The starting design is a nanobody, a single antibody domain that grips its target mostly through three loops, CDR1, CDR2 and CDR3. Its target is a Peptidase A2 domain-containing protein from Sulfolobaceae. The structures and binding effects described here are plausible, but they are computed, not measured, and whether any of these designs binds is unknown.

Target sequence: MRLMGNITQSDEIVIDGYIVKDNLKEKVTLKIDTGFTGYDVAIPSNTARKLGLNPSGYANFSTPSGNIPLATGNDAYLCLGNNKYRVIYVIHYGAYPLISNSFLKRIPEIMIIDFTNYSAIIILK

Starting design: EVQLVESGGGVVQPGGSLRLSCVASRITKDLDDMAWYRQTPGNQRDWLATIWWNGKTAYADSVKGRFTVSRDNAKNTVYLQMNSLRPEDTALYYCRDPDSGYWGQGTLVTVSS

The two are predicted to dock like this:
């Protein structure tokens, strides 16, 4: 199965998907962030509140402006194409959800990045 | 746009208590998450405590058991109750809205005899 993504004007790789809790879902454009590790996804706070996520913990994250605590949990799914993945998430204050390297290790067989057509293809097993 | 105003700072003896307040004004959306930081001269602002939209809290190890963060949504106010104060707690204390990234002006706490 193939997921179609895009490369933005700021050279970010994005794909469309859904974040799901119970009967609620939110359509999102997710950024692929190869520098993000340790959790499967970062979910914007606004999206988490809309879905009624119930984080069970927190973790400290280092930023250029210091350490900040972010809520963490596992009561959500990421839907990409026809596939639904339970995710370990962190809730962040960015505008966009992030897909981590940890998640990418679980699911794709191949990622093809085409800077001439500003596209990306993710081939799933 | 959010404006944050801290108050309740002052001079207190070691072992004493203070309650800081952070009032948010010009709220265009709910302030669901709030955090407290402190800063000594020449250092970064240190995170102390956070209260999230669901009422859960977290504390830095240096203040756990002594400091308590709480919220009164009707007054749009977040509090930091500081007990068993020590000289090393002397600092400028800030509240922060992590969603917007805005900081208050700070309120000075001095723990000295």
């Amino acid at each position: 199965m193939r997921l179609m993504g895009n490369i933005t004007q700021s050279d970010e790789i994005v794909i469309d998907g859904y974040i799901v809790k119970d009967n609620l879902k939110e359509k999102v454009t997710l950024k692929i962030d190869t520098g993000f590790t340790g959790y499967d996804v970062a979910i914007p706070s606004n999206t988490a509140r809309k879905l009624g996520l119930n984080p069970s913990g927190y973790a400290n994250f280092s930023t250029p402006s210091g350490n900040i605590p972010l809520a963490t949990g596992n009561d959500a799914y990421l839907c990409l194409g026809n596939n639904k993945y339970r995710v370990i998430y962190v809730i962040h204050y960015g505008a966009y959800p992030l897909i981590s390297n940890s998640f990418l290790k679980r699911i794709p067989e191949i990622m093809i990045i085409d800077f001439t057509n500003y596209s990306a293809i993710i081939i799933l097993k | 746009e959010v404006q944050l105003v801290e108050s309740g700072g002052g001079v207190v003896q070691p072992g004493g208590s203070l309650r800081l307040s952070c009032v948010a004004s010009r709220i265009t959306k709910d302030l669901d998450d709030m955090a407290w930081y402190r800063q000594t001269p020449g250092n970064q602002r240190d995170w102390l405590a956070t209260i999230w939209w669901n009422g859960k809290t977290a504390y830095a190890d240096s203040v756990k058991g002594r400091f308590t963060v709480s919220r009164d949504n009707a007054k749009n106010t977040v509090y930091l109750q500081m007990n068993s104060l020590r000289p090393e707690d002397t600092a400028l204390y800030y509240c922060r809205d992590p969603d917007s990234g805005y900081w208050g002006q700070g309120t000075l706490v001095t723990v000295s005899s």

Residues are numbered sequentially along each chain. In the modelled complex, the nanobody sat across a short target helix (S45 to R49), neighboring strands and the loop residues N54, P55 and Y93. From CDR1, binder D32 formed a salt bridge with target R49, and binder D33 hydrogen-bonded to target Y93. CDR2 supplied two tryptophans: W52 lay against target Y58, P69 and A71, while W53 covered A48, R49 and I91. Nearby, binder K56 hydrogen-bonded to the backbone of target P55, and binder A58 touched Y58. In CDR3, binder P98 and D99 both leaned on Y93. Framework residue W47 rested on P69.

## Step 1: D30S + P98N + D99T

This step made one substitution in CDR1 and two in CDR3. Binder D30 had no steady contact with the target, while P98 and D99 both packed against target Y93. Together, the substitutions were predicted to leave the stability of the complex about unchanged, so the starting design remained the working design. N98 still packed on Y93, T99 only grazed it, and S30 stayed free of steady contact. Since D99 made no charge pairing in this design, replacing it with neutral threonine may have cost little.

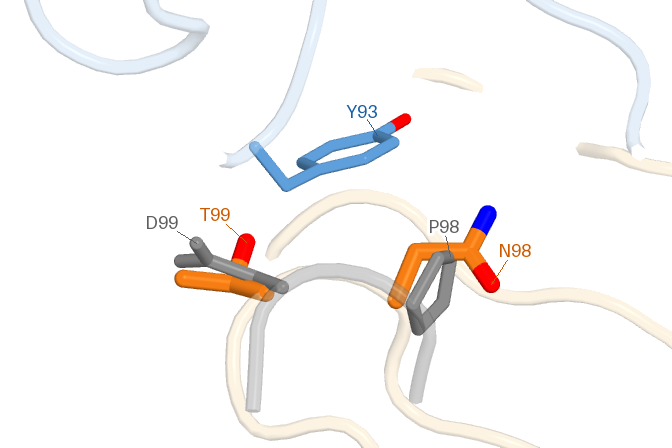
Close-up of P98N and D99T beside target Y93, with the old side chains in gray, the new ones in orange and the target in blue. The close-ups each come from a single predicted structure, whose polar contacts are dashed; the text counts only contacts that most of the models share.

## Step 2: D33V + K56N + P98Y

Here all three binder loops changed. D33 hydrogen-bonded to target Y93 and packed on it, K56 hydrogen-bonded to the backbone of target P55, and P98 also packed on Y93. The trio was predicted to destabilize the complex, and the working design stayed as it was. The variant's pose was too uncertain for its new contacts to be read. One likely factor is that valine's hydrocarbon side chain cannot replace the hydrogen bond from D33, though the three effects cannot be separated.

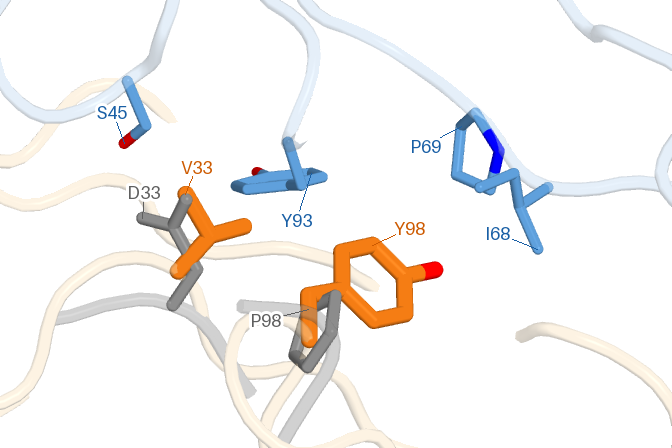
Close-up of P98Y and D33V, with target residues S45, I68, P69 and Y93.

## Step 3: W52S + K56R

Both substitutions fell in CDR2. W52 covered target Y58, P69 and A71, a largely hydrophobic patch, and K56 hydrogen-bonded to the backbone of target P55. The prediction was again that the complex would be destabilized, so neither substitution was carried forward. No reliable contacts could be assigned to S52 or R56. Serine is small and polar, which probably suits this patch poorly compared with a broad aromatic ring; the share owed to K56R is unknown.

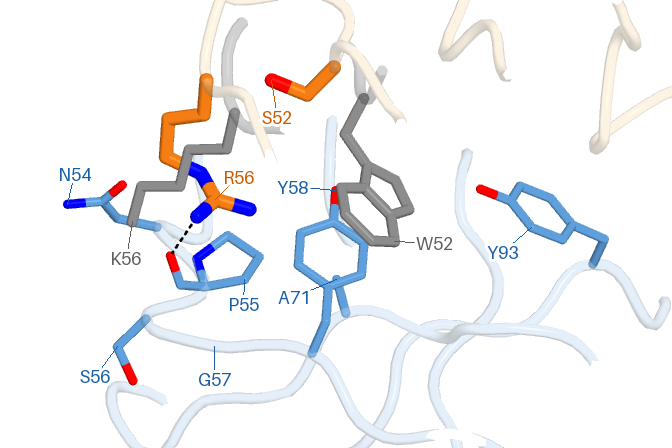
Close-up of K56R and W52S, with target residues N54, P55, S56, G57, Y58, A71 and Y93.

## Step 4: W53V + P98D

W53, the second CDR2 tryptophan, packed on target A48, R49 and I91. P98, in CDR3, packed on Y93. Replacing them with valine and aspartate was predicted to destabilize the complex, and the working design did not change. The model gave no dependable placement for either new side chain. Valine is much smaller than tryptophan and has no aromatic ring, so it may have covered the helix less well, but P98D could also have contributed.

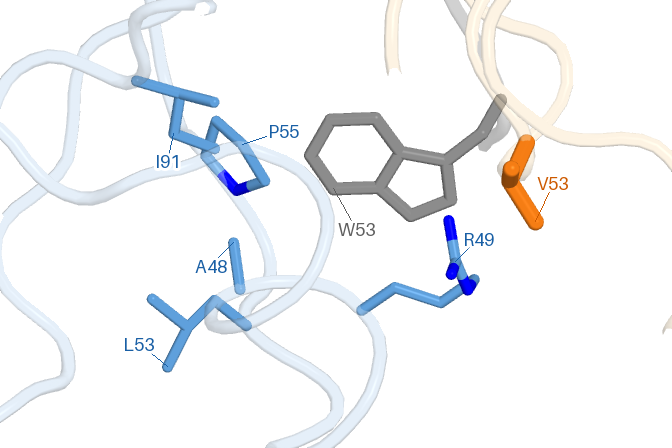
Close-up of W53V, with target residues A48, R49, L53, P55 and I91.

## Step 5: W53Y

This step returned to binder W53 and its packing on target A48, R49 and I91, with tyrosine as the only substitution. It was predicted to stabilize the complex by a large margin, and W53Y became part of the working design. Y53 kept its packing on R49 and I91 and hydrogen-bonded to the backbone of target L53. Its neighbor, binder N54, now hydrogen-bonded to target N54 and to the backbone of target P55, and also packed on P55. Tyrosine probably helped by keeping an aromatic ring while adding a polar hydroxyl.

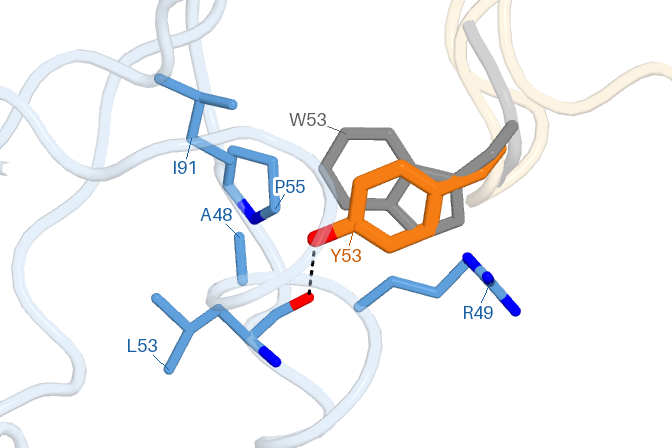
Close-up of W53Y, with target residues A48, R49, L53, P55 and I91.

## Step 6: D32S + Y53L + Y59L

Binder D32 held its salt bridge with target R49. Y53 packed on R49 and I91 and hydrogen-bonded to the backbone of L53, while binder Y59 made only slight contact with target Y58. The combined substitutions were predicted to destabilize the complex strongly, leaving the working design untouched. Its pose could not be trusted, so no replacement contacts can be described. Leucine at position 53 offers neither an aromatic ring nor a hydrogen bond, a plausible part of the loss, although three residues changed at once.

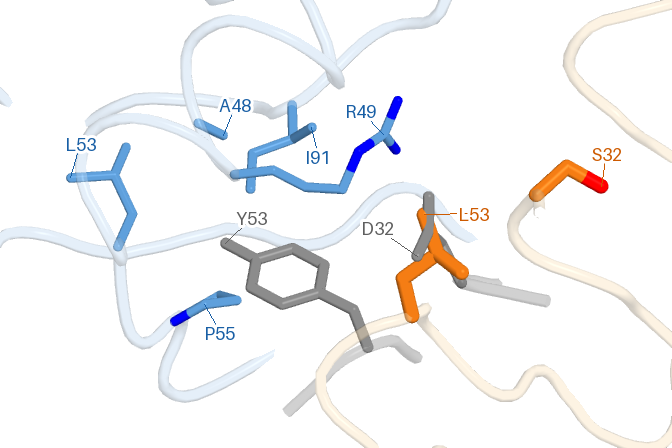
Close-up of Y53L and D32S, with target residues A48, R49, L53, P55 and I91.

## Step 7: D32Y + T57M + D99E

Binder D32 still paired with target R49, T57 had no steady contact, and D99 packed on target Y93. This set was predicted to stabilize the complex, and all three substitutions entered the working design. E99 now formed a salt bridge with R49 while still packing on Y93. Y32 had no steady contact, and M57 just reached Y58. The longer glutamate may have taken over the charge pairing that D32 had provided, but the gain belongs to the set and cannot be credited to one substitution.

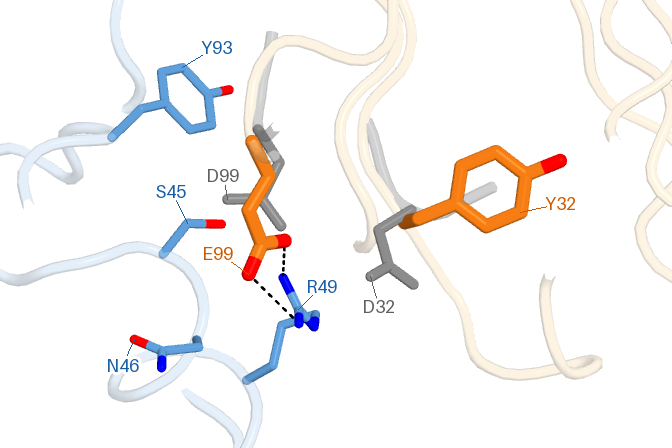
Close-up of D99E and D32Y, with target residues S45, N46, R49 and Y93.

## Step 8: D33P + E99Y

D33 hydrogen-bonded to target Y93 and packed on it; E99 bridged to target R49 and also packed on Y93. Changing both was predicted to destabilize the complex strongly, so the working design was kept. The variant had no confident placement at the interface. Neither proline nor tyrosine carries a negative charge, so the pairing with R49 could not be maintained by these two residues, though their separate effects remain unknown.

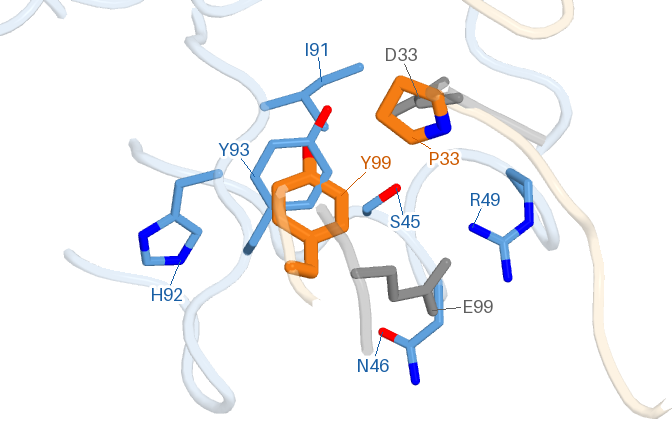
Close-up of E99Y and D33P, with the variant laid onto the earlier design's pose and target residues S45, N46, R49, I91, H92 and Y93.

## Step 9: D33I

This single substitution tested binder D33 alone, with its hydrogen bond to target Y93 and its packing on the same residue. Isoleucine was predicted to be strongly destabilizing, and D33 stayed in the working design. The modelled pose was too unsure to show what I33 touched. Because nothing else changed, the predicted loss can be assigned to this position. The likely reason is that isoleucine cannot form the side-chain hydrogen bond that aspartate made.

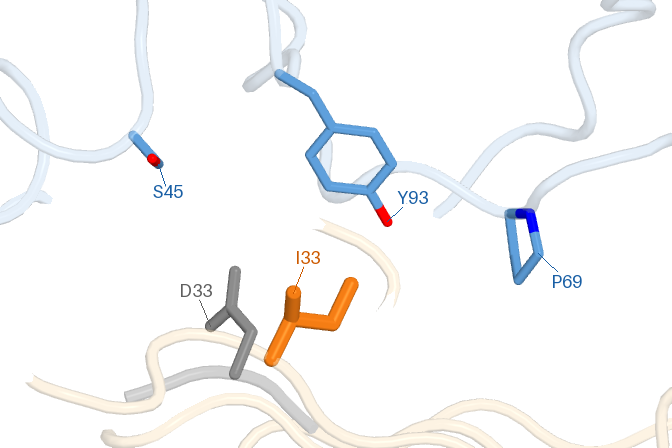
Close-up of D33I, with target residues S45, P69 and Y93.

## Step 10: Y53W

Binder Y53 now packed on target A48, R49 and I91 and hydrogen-bonded to the backbone of L53. This substitution restored the tryptophan of the starting design. It was predicted to destabilize the complex, so Y53 was retained. W53 packed on A48 and R49 but made no contact with I91 or hydrogen bond to L53. Binder N54 also lost its hydrogen bonds to target N54 and the P55 backbone, along with its packing on P55. Tryptophan's greater bulk may fit less well here and disturb its neighbor.

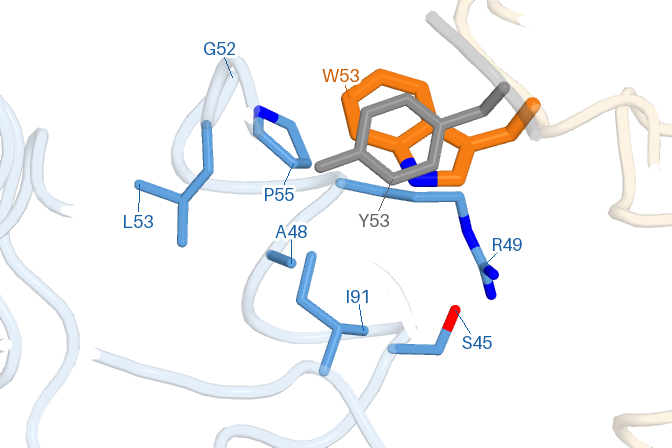
Close-up of Y53W, with target residues S45, A48, R49, G52, L53, P55 and I91.

## Step 11: W52M + A58Y + E99Y

Binder W52 covered target Y58, P69, L70 and A71, A58 packed on Y58, and E99 held its salt bridge with R49 while touching Y93. The three substitutions were predicted to destabilize the complex, and the working design stood. The binder shifted in the model. M52 touched A71 and I91, Y58 of the binder packed on target Y58 and A71, and Y99 hydrogen-bonded to the backbones of S45 and N46. Other contacts formed too, including one between binder D33 and S45, but N54 lost its contacts with P55. Losing E99's charge pairing is one possible reason the new contacts did not compensate.

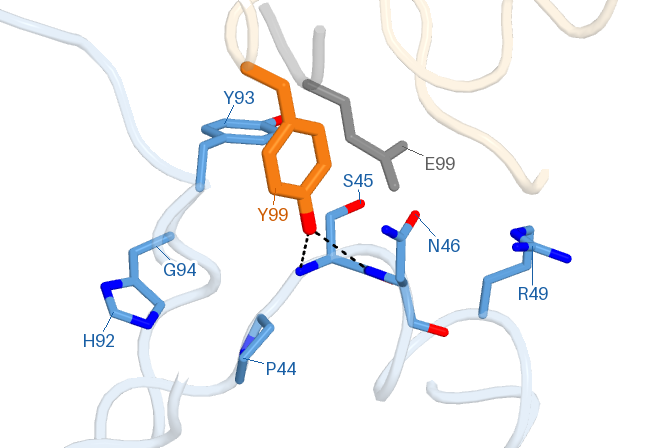
Close-up of E99Y, with target residues P44, S45, N46, R49, H92, Y93 and G94.

## Step 12: L31Y + Y53N + N54Q

L31 barely reached target R49. Binder Y53 packed on A48, R49 and I91 and hydrogen-bonded to the L53 backbone, while binder N54 hydrogen-bonded to target N54 and the P55 backbone and packed on P55. A strongly destabilizing effect was predicted, and none of the substitutions was adopted. Y31 gained a hydrogen bond and packing with R49, yet N53 had no steady contact and Q54 kept only its packing on P55. Asparagine's lack of an aromatic ring may explain part of the loss at position 53.

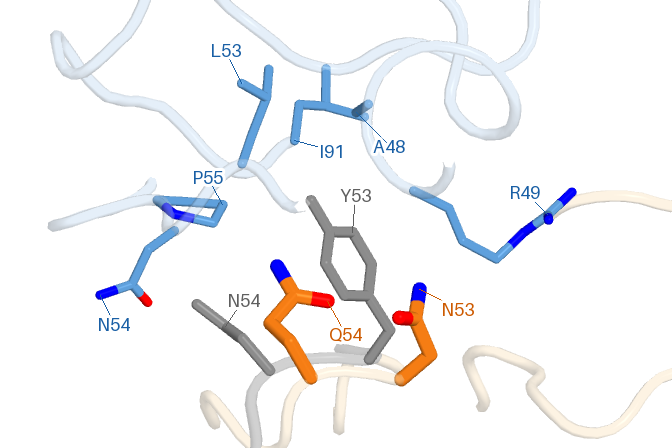
Close-up of Y53N and N54Q, with target residues A48, R49, L53, N54, P55 and I91.

## Step 13: D33F + N54Q + K56D

D33 hydrogen-bonded to and packed on target Y93. Binder N54 made its hydrogen bonds to target N54 and the P55 backbone, and K56 now only brushed P55. The trio was predicted to destabilize the complex strongly, so the working design was unchanged. Its interface could not be modelled with confidence. Phenylalanine can pack but cannot replace aspartate's hydrogen bond, a likely contribution that this combined step cannot isolate.

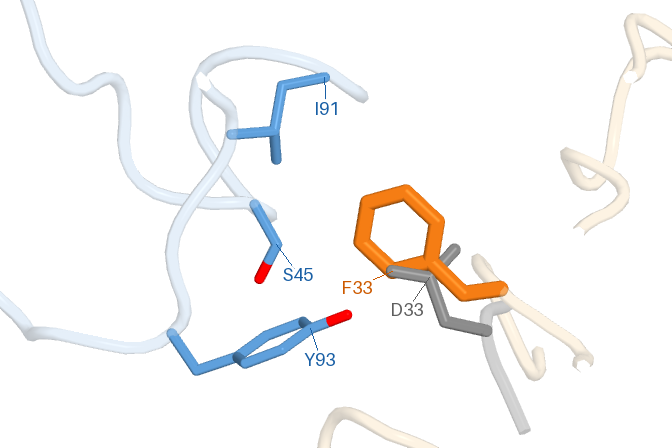
Close-up of D33F, with target residues S45, I91 and Y93.

## Step 14: P98R

Binder P98 packed on target Y93, and this step exchanged it alone for arginine. The substitution was predicted to destabilize the complex, so P98 remained. R98 still packed on Y93, while binder Y32 gained packing on R49 and D33 gained a hydrogen bond to S45. These contacts do not explain the poorer prediction.

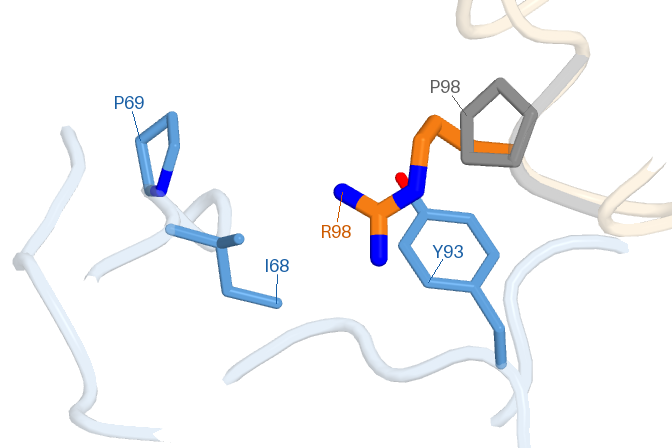
Close-up of P98R, with target residues I68, P69 and Y93.

## Step 15: Y53R

Position 53 was tested alone again, replacing the tyrosine that packed on target A48, R49 and I91 and hydrogen-bonded to the L53 backbone. Arginine was predicted to destabilize the complex strongly, and Y53 stayed. R53 hydrogen-bonded to S45 but lay close to target R49, and binder N54 no longer packed on P55. Repulsion between the two positive charges is a likely reason.

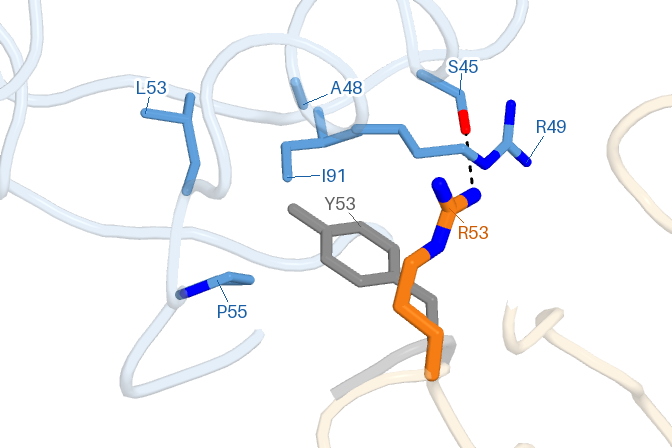
Close-up of Y53R, with target residues S45, A48, R49, L53, P55 and I91.

## Step 16: N54L

Binder N54 hydrogen-bonded to target N54 and the backbone of P55, and packed on P55. Leucine, the only substitution, was predicted to be strongly destabilizing, so the asparagine was kept. L54 made only slight contact with target L53 and N54, and neighboring Y53 lost its packing on A48 and I91. Leucine is similar in size to asparagine but cannot form side-chain hydrogen bonds, which probably accounts for much of the change.

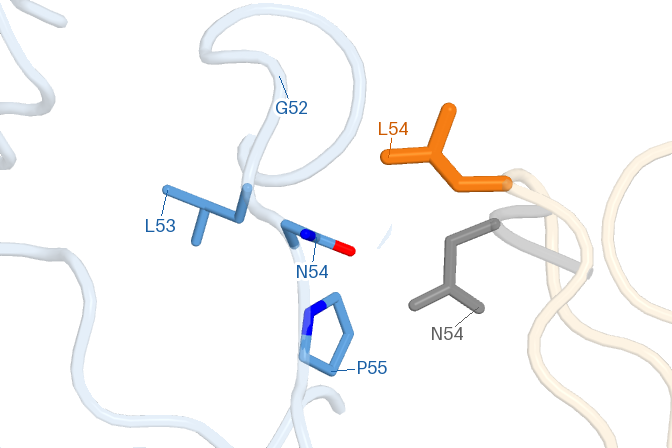
Close-up of N54L, with target residues G52, L53, N54 and P55.

## Step 17: D33L + A58Y + E99N

D33 made its hydrogen bond to target Y93, A58 packed on target Y58, and E99 combined a salt bridge to R49 with packing on Y93. Together, these substitutions were predicted to destabilize the complex strongly, and the working design was retained. The new side chains could not be placed reliably. Both D33L and E99N removed a negative charge, which may have weakened the match to this site, but the step cannot apportion the loss.

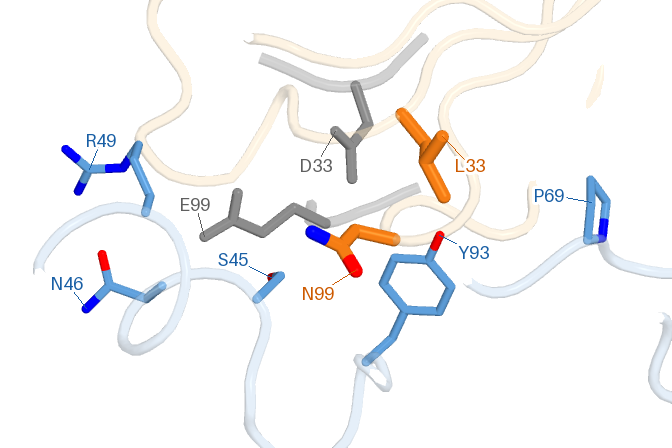
Close-up of E99N and D33L, with target residues S45, N46, R49, P69 and Y93.

## Step 18: W52F + P98A

W52 packed on target Y58, P69, L70 and A71, and P98 packed on Y93. The pair was predicted to stabilize the complex, and both substitutions joined the working design. F52 touched the same four residues, and A98 still met Y93. Elsewhere, the backbone of binder D30 hydrogen-bonded to R49, and Y32 packed on S45 and R49. Y53 lost its contacts with A48, I91 and the L53 backbone. Phenylalanine may suit the patch because it is smaller than tryptophan yet still aromatic and hydrophobic, though P98A may share the credit.

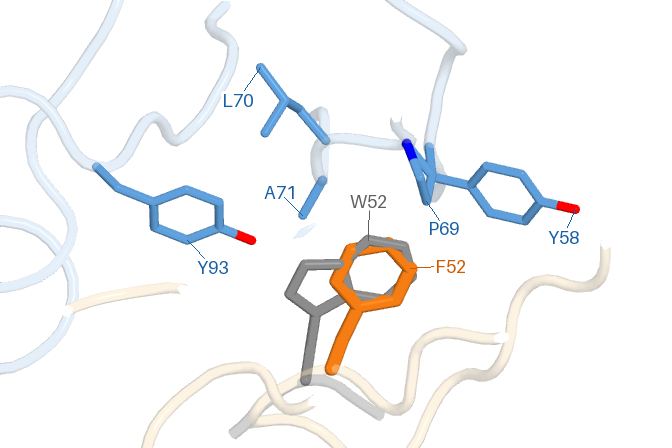
Close-up of W52F, with target residues Y58, P69, L70, A71 and Y93.

## The best design and what the target wants

The design from step 18 was the best of the run, with a predicted large gain in stability over the start. It carries D32Y, W52F, W53Y, T57M, P98A and D99E.

Final design: EVQLVESGGGVVQPGGSLRLSCVASRITKDLYDMAWYRQTPGNQRDWLATIFYNGKMAYADSVKGRFTVSRDNAKNTVYLQMNSLRPEDTALYYCRDAESGYWGQGTLVTVSS

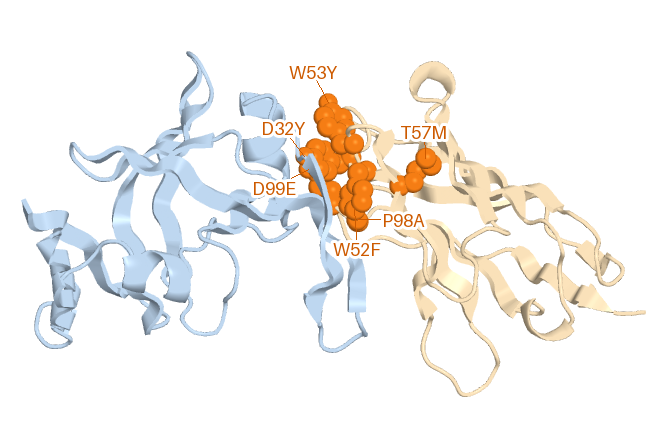
The whole final complex, with the target in pale blue, the binder in pale orange and the side chains that differ from the start as orange spheres.

The predictions favor a binder that combines aromatic packing with a few well-placed polar groups. At position 52, they favor a large aromatic side chain against target Y58, P69, L70 and A71. Phenylalanine did well alongside P98A, while serine and methionine appeared only in losing combinations.

Position 53 favors tyrosine. Tryptophan and arginine were each predicted to be worse when tested alone, and valine, leucine and asparagine fared poorly in combinations. An added positive charge facing target R49 is best avoided. Beside it, binder N54 is best kept: leucine alone was strongly unfavorable, and glutamine appeared only in losing sets.

Binder D33 should stay acidic and able to hydrogen-bond to Y93. Isoleucine alone was strongly unfavorable, and every other hydrophobic replacement tried there came in a losing set. At position 99, glutamate is favored for its salt bridge with R49, although its gain arrived with two other substitutions and its replacements were never tested alone.

Position 98 seems to favor a small, uncharged residue next to Y93. Arginine alone was unfavorable, while alanine came with a gain shared with W52F. Across the site, new contacts did not guarantee a better prediction, so a substitution is best judged by what it disrupts as well as by what it adds.